XisI is a small protein from cyanobacteria. The site in question combines a stretch of its beta sheet with a neighbouring helix and several loops, and the binder is a nanobody.

Target sequence: MDSHIIFYRECVKNFLGQYESLQDENSKIELIFDDERMRYMVLWVGWHKYKRIHQCAVHIDIVGDRILIQRNDTEDAIAEKLVEMGISQENILMSFIHPQHQDYEEKEVGVVAAIANAN

Starting nanobody: QVQLVESGGGMVQPGGSLRLSCAASGFTFDFSIDSWVRRAPGKGPEWVSDIISGEGSTWYADSVKGRFTISRDNAKNTLYLQMNSLKPEDTALYYCAREDIFLSDGETHWGQGTQVTVSS

Computed backbone of the complex, before any changes:
């Protein structure tokens, strides 16, 4: 297993782990970590009064040597935090690429610059 | 200390539109329910709308359904209320509120309110 993949996985899991114990009487955070497929999710599940809470707050994939932030509904600047942990900024992508623009031949758009500016 | 500051209120004729904003600053947690609540002259508070941060599941009071739209821009940490087809009975002081679900028990943060007046 490539050492950068092990490092990426540990960085993502350590960062997302901050949410692990969040719960109250009516809702909780569920961490869904799939190390085989390198898919990592933070779900907020429960109730607020009589209203259903079921939300994917964060979704991160590790694909090759890249980290893809598929969803971030938090106020955390996830890309910036991962850079602080030692991940190169050019390897972190906000996944705003429509499938037509990101065919399986790995076309890249200016997502890295957008991540840097979104902070 | 979380601060919520409403803006965008004003005087408008019946049938008009306004967009309220609520800017959040200070420490805010990501797992929150954001709300608009209004208080008409001489009345108690009336819930208007809720949004879950993130995916944006929303709820509306029957009195505003189809006319008002709540939304949130997470990057700007700003809550919005788009008010269309305004009626005189919408005249009120409008407050935003945030309830952080996993923080201290039952604490809701409130803004100072922004006045909306609908009259000819």
């Amino acid at each position: 297993m490539d050492s950068h993949i092990i490092f990426y996985r540990e960085c993502v899991k350590n960062f997302l782990g901050q949410y692990e114990s969040l719960q109250d009487e009516n809702s909780k955070i569920e961490l869904i970590f799939d190390d085989e497929r390198m898919r990592y999710m933070v779900l907020w599940v429960g109730w607020h009064k009589y209203k259903r809470i079921h939300q994917c707050a964060v979704h991160i994939d590790i694909v090759g040597d890249r980290i893809l932030i598929q969803r971030n509904d938090t106020e955390d600047a996830i890309a910036e935090k991962l850079v602080e942990m030692g991940i190169s900024q050019e390897n972190i992508l906000m996944s705003f690429i429509h499938p037509q623009h990101q065919d399986y031949e790995e076309k890249e758009v200016g997502v890295v610059a957008a991540i840097a500016n979104a902070n | 200390q979380v601060q919520l500051v409403e803006s965008g209120g004003g005087m408008v004729q019946p049938g008009g539109s306004l967009r309220l904003s609520c800017a959040a600053s200070g420490f805010t947690f990501d797992f929150s329910i954001d709300s608009w609540v209004r208080r008409a002259p001489g009345k108690g508070p009336e819930w208007v709308s809720d949004i879950i941060s993130g995916e944006g599941s929303t709820w509306y009071a029957d009195s505003v359904k189809g006319r008002f739209t709540i939304s949130r821009d997470n990057a700007k940490n700003t809550l919005y209320l788009q008010m269309n087809s305004l009626k005189p009975e919408d005249t009120a002081l409008y407050y935003c509120a945030r309830e952080d679900i996993f923080l201290s028990d039952g604490e809701t943060h409130w803004g100072q309110g922004t006045q909306v007046t609908v009259s000819s």

Numbering runs sequentially along each chain, with no antibody scheme. The target offers a hydrophobic patch around Y19, L22, I29, W44 and I53, bordered by polar H48 and Q55, positive K51, and an acidic loop from D73 to D76.

Every structure and outcome here is computed, so each verdict reflects a prediction and not a laboratory measurement. Each step makes one or more replacements in the current lead, the best nanobody so far.

The first step, G54K + W59E + R98Y, is predicted to be very harmful. In the starting nanobody, G54 of CDR2 grazes target Q55 and D73, W59 rests on target K51, and R98 of CDR3 forms a salt bridge with target E75. The variant cannot be placed reliably. Losing the charge pair, losing the aromatic packing and crowding the glycine's spot are all plausible causes.

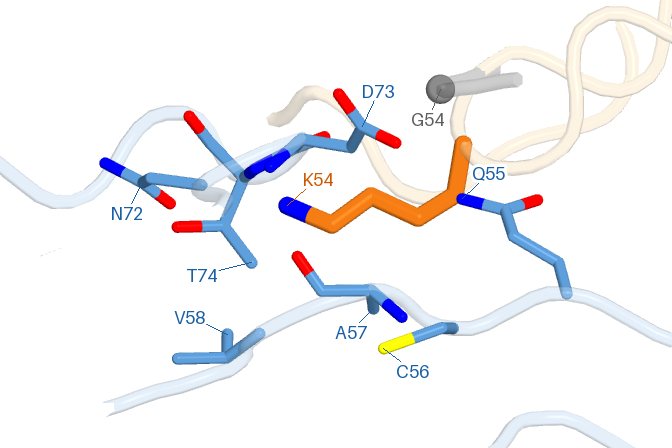
G54K laid onto the earlier pose near target Q55 and D73, with the old side chain gray, the new one orange and target residues blue. Throughout, dashed lines are the polar contacts of just the one model drawn; the description keeps to bonds found in a majority of the models.

I33H + I52D + E55W is expected to give a much weaker binder. Beforehand, I33 of CDR1 leans on target H48, I52 of CDR2 covers target W44 and I53, and binder E55 only skims target R71 and D73. No dependable pose emerges, but pressing a charged aspartate against hydrophobic side chains is a likely cost.

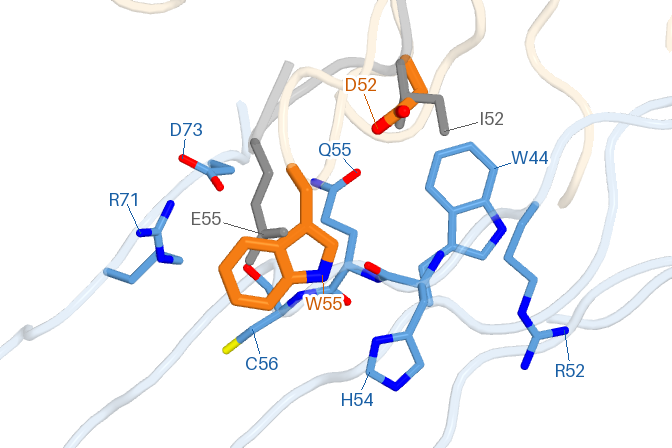
E55W and I52D laid onto the earlier pose, with target W44, Q55, R71 and D73.

Next, D50E + F102H is predicted to be harmful. D50 of CDR2 pairs with target K51, while F102 of CDR3 nestles among target L22, Q23, D24, S27, K28, I29 and W44. The new contacts are uncertain. A longer acid may misalign the salt bridge, and histidine may be too polar for the phenylalanine's pocket.

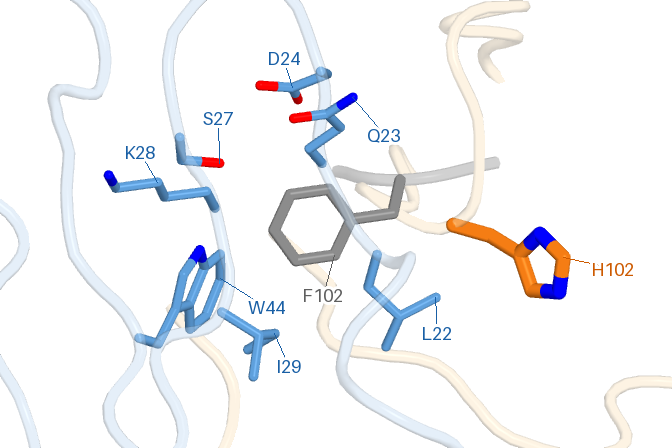
F102H among target L22, Q23, I29 and W44.

With T28I + I33L + E55D, the nanobody is expected to be a far weaker binder. Its T28 and E55 make only glancing contact around the target's acidic loop, whereas its I33 sits against target H48. That makes the leucine a suspect, though without a trustworthy pose the replacements cannot be separated.

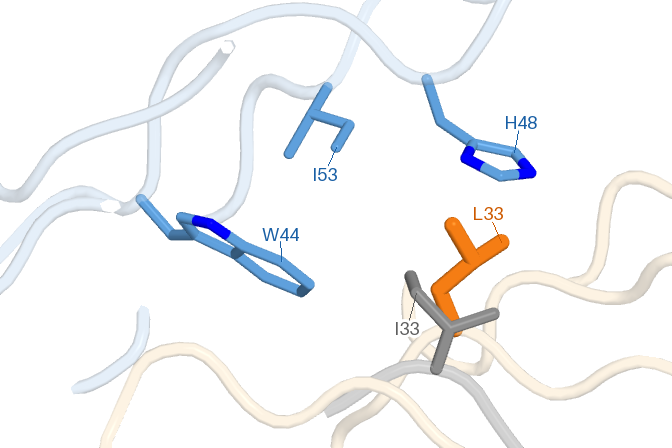
I33L beside target W44, H48 and I53.

I101L, alone in CDR3, is predicted to be harmful. The isoleucine lies against target W44, and with leucine the complex has no clear arrangement. The two side chains match in size and are both hydrophobic, so the position of the branch probably matters here.

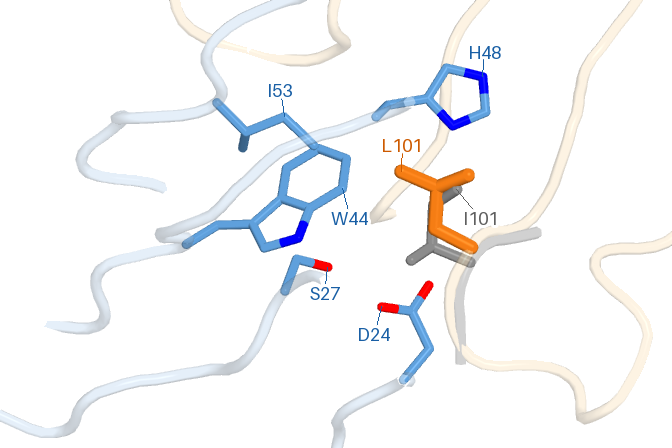
I101L near target W44 and H48.

The step S32G + G54T is predicted to do harm. S32 of CDR1 brushes target W44, and G54 of CDR2 lies just within reach of target Q55 and D73. The variant's placement is unresolved, and such light contacts explain little. Adding a glycine to one loop and removing one from another may alter their shapes.

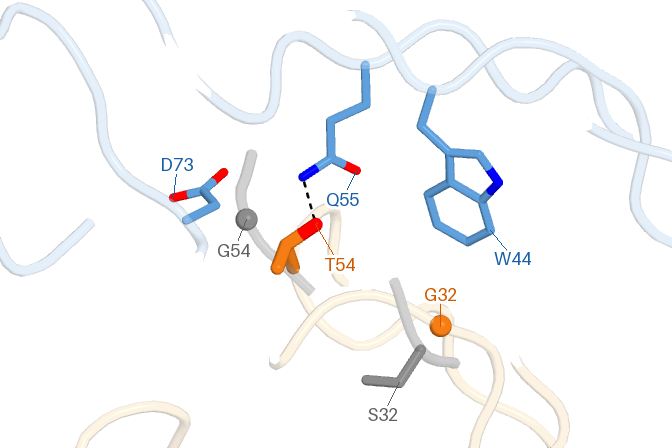
G54T and S32G with target W44, Q55 and D73.

I52T, still made on the starting nanobody, is predicted to be helpful and becomes the current lead. Threonine keeps this CDR2 position against target W44 and I53 and adds a hydrogen bond to target Q55, although framework N77 loses its bond to target E75. The spot seems to suit a small, uncharged side chain with a methyl group for packing and a hydroxyl for the polar rim.

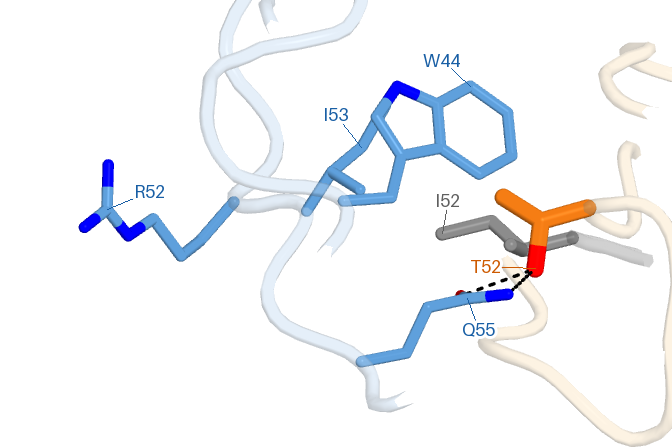
I52T next to target W44, I53 and Q55.

Adding D30A + S57I + L103S is expected to make a stronger binder, and all three are carried forward. D30 of CDR1 touched target T74 and bonded to the backbone of target E75, but held its negative charge near target D76. Alanine removes that charge, meets target Y19 and bonds to E75 backbone to backbone. In CDR2, I57 lies along target I53, H54 and Q55, where serine hardly made contact, and binder S53 and G54 gain bonds to the backbone of target D73. Binder position 103 has no lasting contact either way. Reduced repulsion and added packing may both contribute.

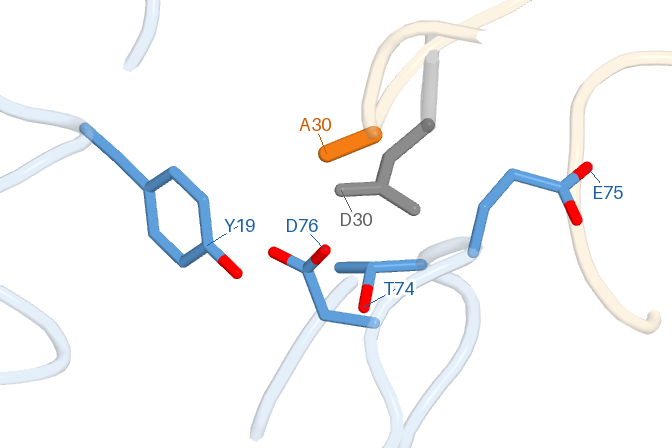
D30A with target Y19, T74, E75 and D76.

In CDR3, I101V + F102T is predicted to be very harmful. Valine still reaches target W44, but threonine only grazes target L22 and Q23, vacating the pocket that phenylalanine filled. Binder D50 also switches from target K51 to K49, and binder A30 loses its backbone bond. The emptied pocket is the likeliest cause.

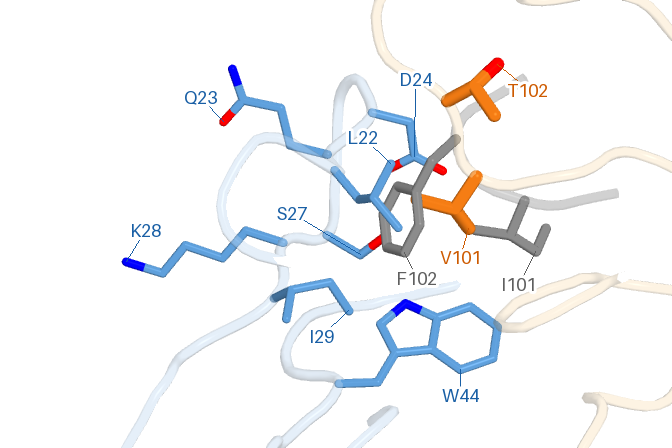
F102T and I101V facing target L22, Q23, I29 and W44.

In CDR1, F29S + S32I is predicted to be helpful, making this the current lead. Binder position 29 stays at the fringe of target E75, while I32 now packs against that glutamate, which serine merely brushed. A closer fit there may outweigh the lost backbone bond between binder G54 and target D73, though F29S could matter too.

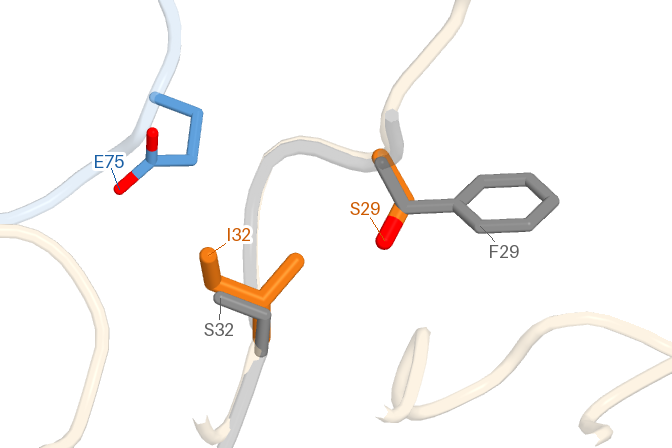
S32I and F29S beside target E75.

E99S + F102W is expected to yield a much weaker binder. In CDR3, serine gives up E99's faint contact with target H48 and K49, while tryptophan touches the same target residues as phenylalanine. Elsewhere, binder I33 leaves target W44, and binder W47 and D50 move from target K51 to K49. Perhaps the larger ring fits only by shifting the rest of the interface.

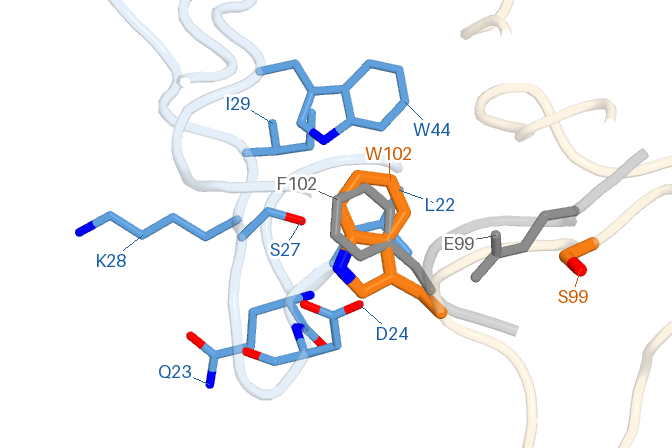
F102W and E99S with target L22, I29 and W44.

I32V + I101M is predicted to be harmless but no gain, so the current lead stays. Valine maintains the contact with target E75, and methionine reaches target H48 as well as W44. Binder R98 gains a salt bridge to E75 and binder E99 a hydrogen bond to H48, while binder S53 slips off E75. Flexible methionine may adapt to a space that leucine suits poorly.

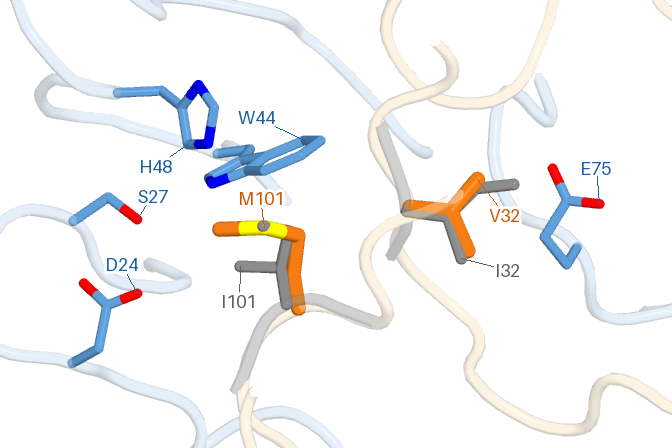
I101M and I32V near target W44, H48 and E75.

The pair A30R + I57F is predicted to be harmful. Arginine trades alanine's contact with target Y19 for L22, D76 and a hydrogen bond to Q18, keeping the backbone bond to E75. Phenylalanine lies on target H54 and Q55 but leaves I53. The new contacts may be worth less than the hydrophobic ones they displace.

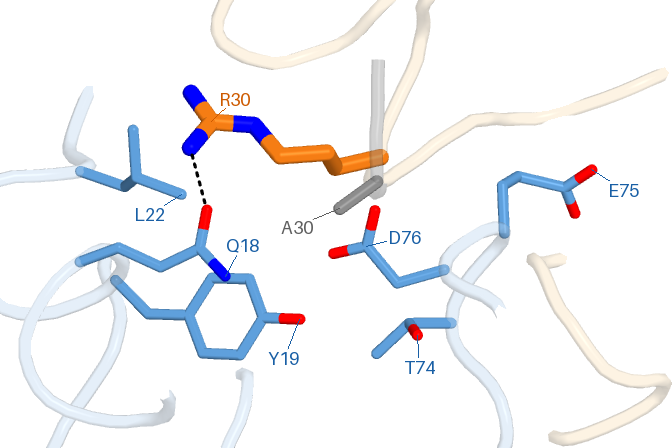
A30R among target Q18, Y19, L22 and D76.

A weaker binder is expected from T28A + I57W. In CDR1, alanine gives up the packing that T28 has by now against target E75. In CDR2, tryptophan meets target H54 and Q55 and bonds to the H54 backbone but, like phenylalanine, loses target I53. Either loss could account for the result.

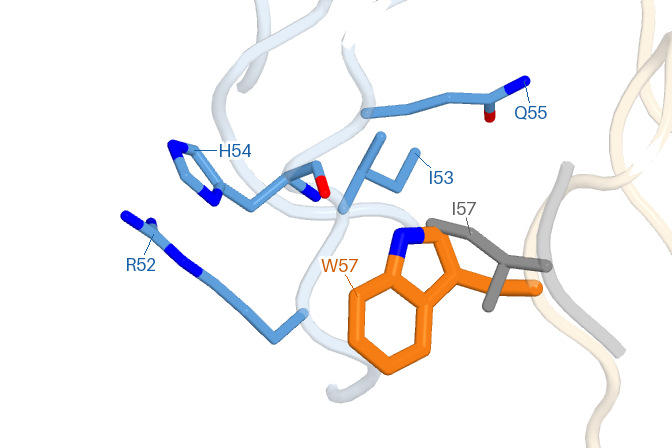
I57W alongside target I53, H54 and Q55.

G56W + I57Q, both in CDR2, is predicted to be very harmful. Tryptophan spreads over target Q55, C56 and R71, where glycine scarcely reached. Glutamine keeps target I53, stops packing against Q55 and bonds to the backbone of target R52 and H54. These contacts do not explain so large a drop, though the loop may need glycine's flexibility or a nonpolar residue beside it.

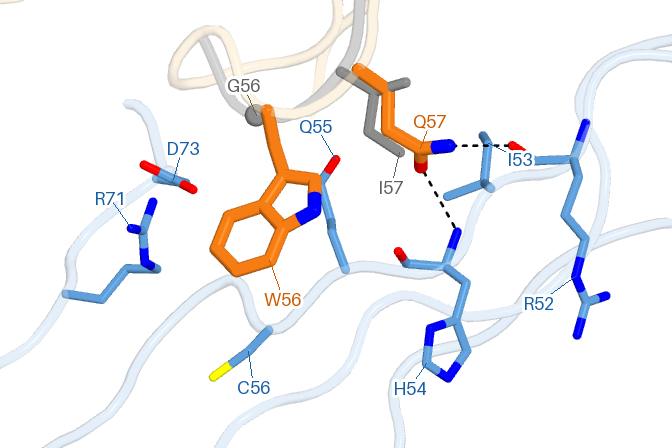
I57Q and G56W with target R52, I53, H54, Q55 and R71.

D100P + S104E, both in CDR3, is predicted to be helpful and is kept. Neither position holds a consistent contact with the target, before or after, so the effect is presumably indirect. Binder F27 now packs against target E75 as binder S53 leaves it, binder R98 forms a salt bridge with the same glutamate, and binder E99 bonds to target H48. Proline may steady the loop in a useful shape.

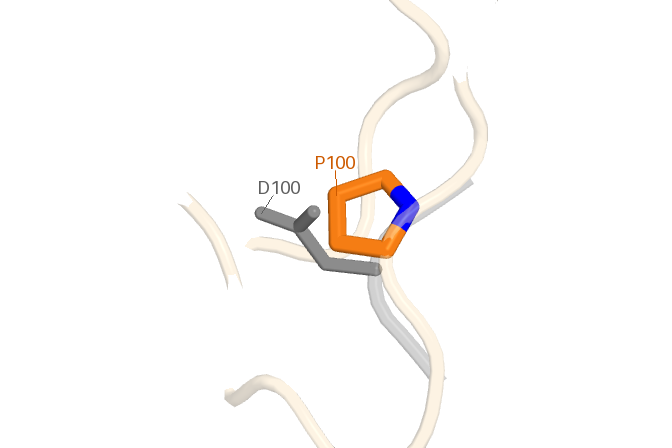
D100P, with no target residue near enough to be drawn.

That design is the best overall. It carries F29S + D30A + S32I + I52T + S57I + D100P + L103S + S104E, has a confidently modelled interface, and is expected to be a much stronger binder than the starting nanobody.

Final nanobody: QVQLVESGGGMVQPGGSLRLSCAASGFTSAFIIDSWVRRAPGKGPEWVSDITSGEGITWYADSVKGRFTISRDNAKNTLYLQMNSLKPEDTALYYCAREPIFSEDGETHWGQGTQVTVSS

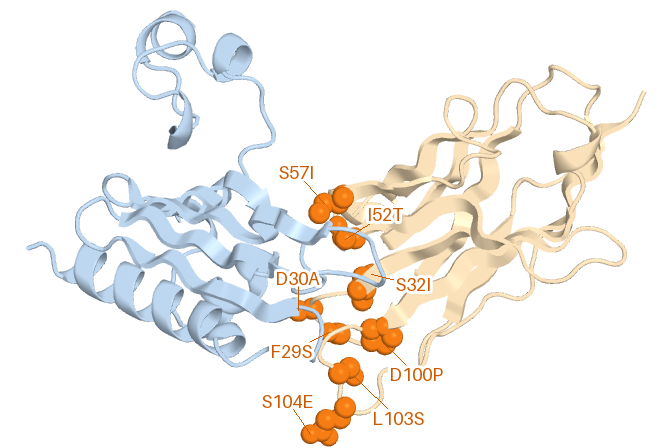
The whole final complex, with the target pale blue, the binder pale orange and side chains that differ from the start as orange spheres.

Against XisI, the predictions favor a closely fitted hydrophobic core around target W44, supplied by binder F31, I33, I101 and F102. Shape appears to count as much as hydrophobicity. Leucine at 101 is predicted to be harmful by itself, and every variant that replaces F102 fares worse, though always alongside another replacement.

At the rim, the favored design has a threonine at binder position 52 that both packs and bonds to target Q55, and an aliphatic side chain at 57 spanning target I53 and Q55. It meets the acidic loop with a small neutral residue at 30, a branched hydrophobic one at 32, and binder R72 and R98 paired with target E75. Binder W47, D50 and W59 surround target K51 with aromatic faces and a negative charge.

The warnings come mostly from combined replacements, so they are less certain. On the binder, the predictions lean against charge at 30 or 52, aromatic bulk at 57, replacing the glycines at 54 and 56, and putting anything smaller, larger or more polar in place of F102.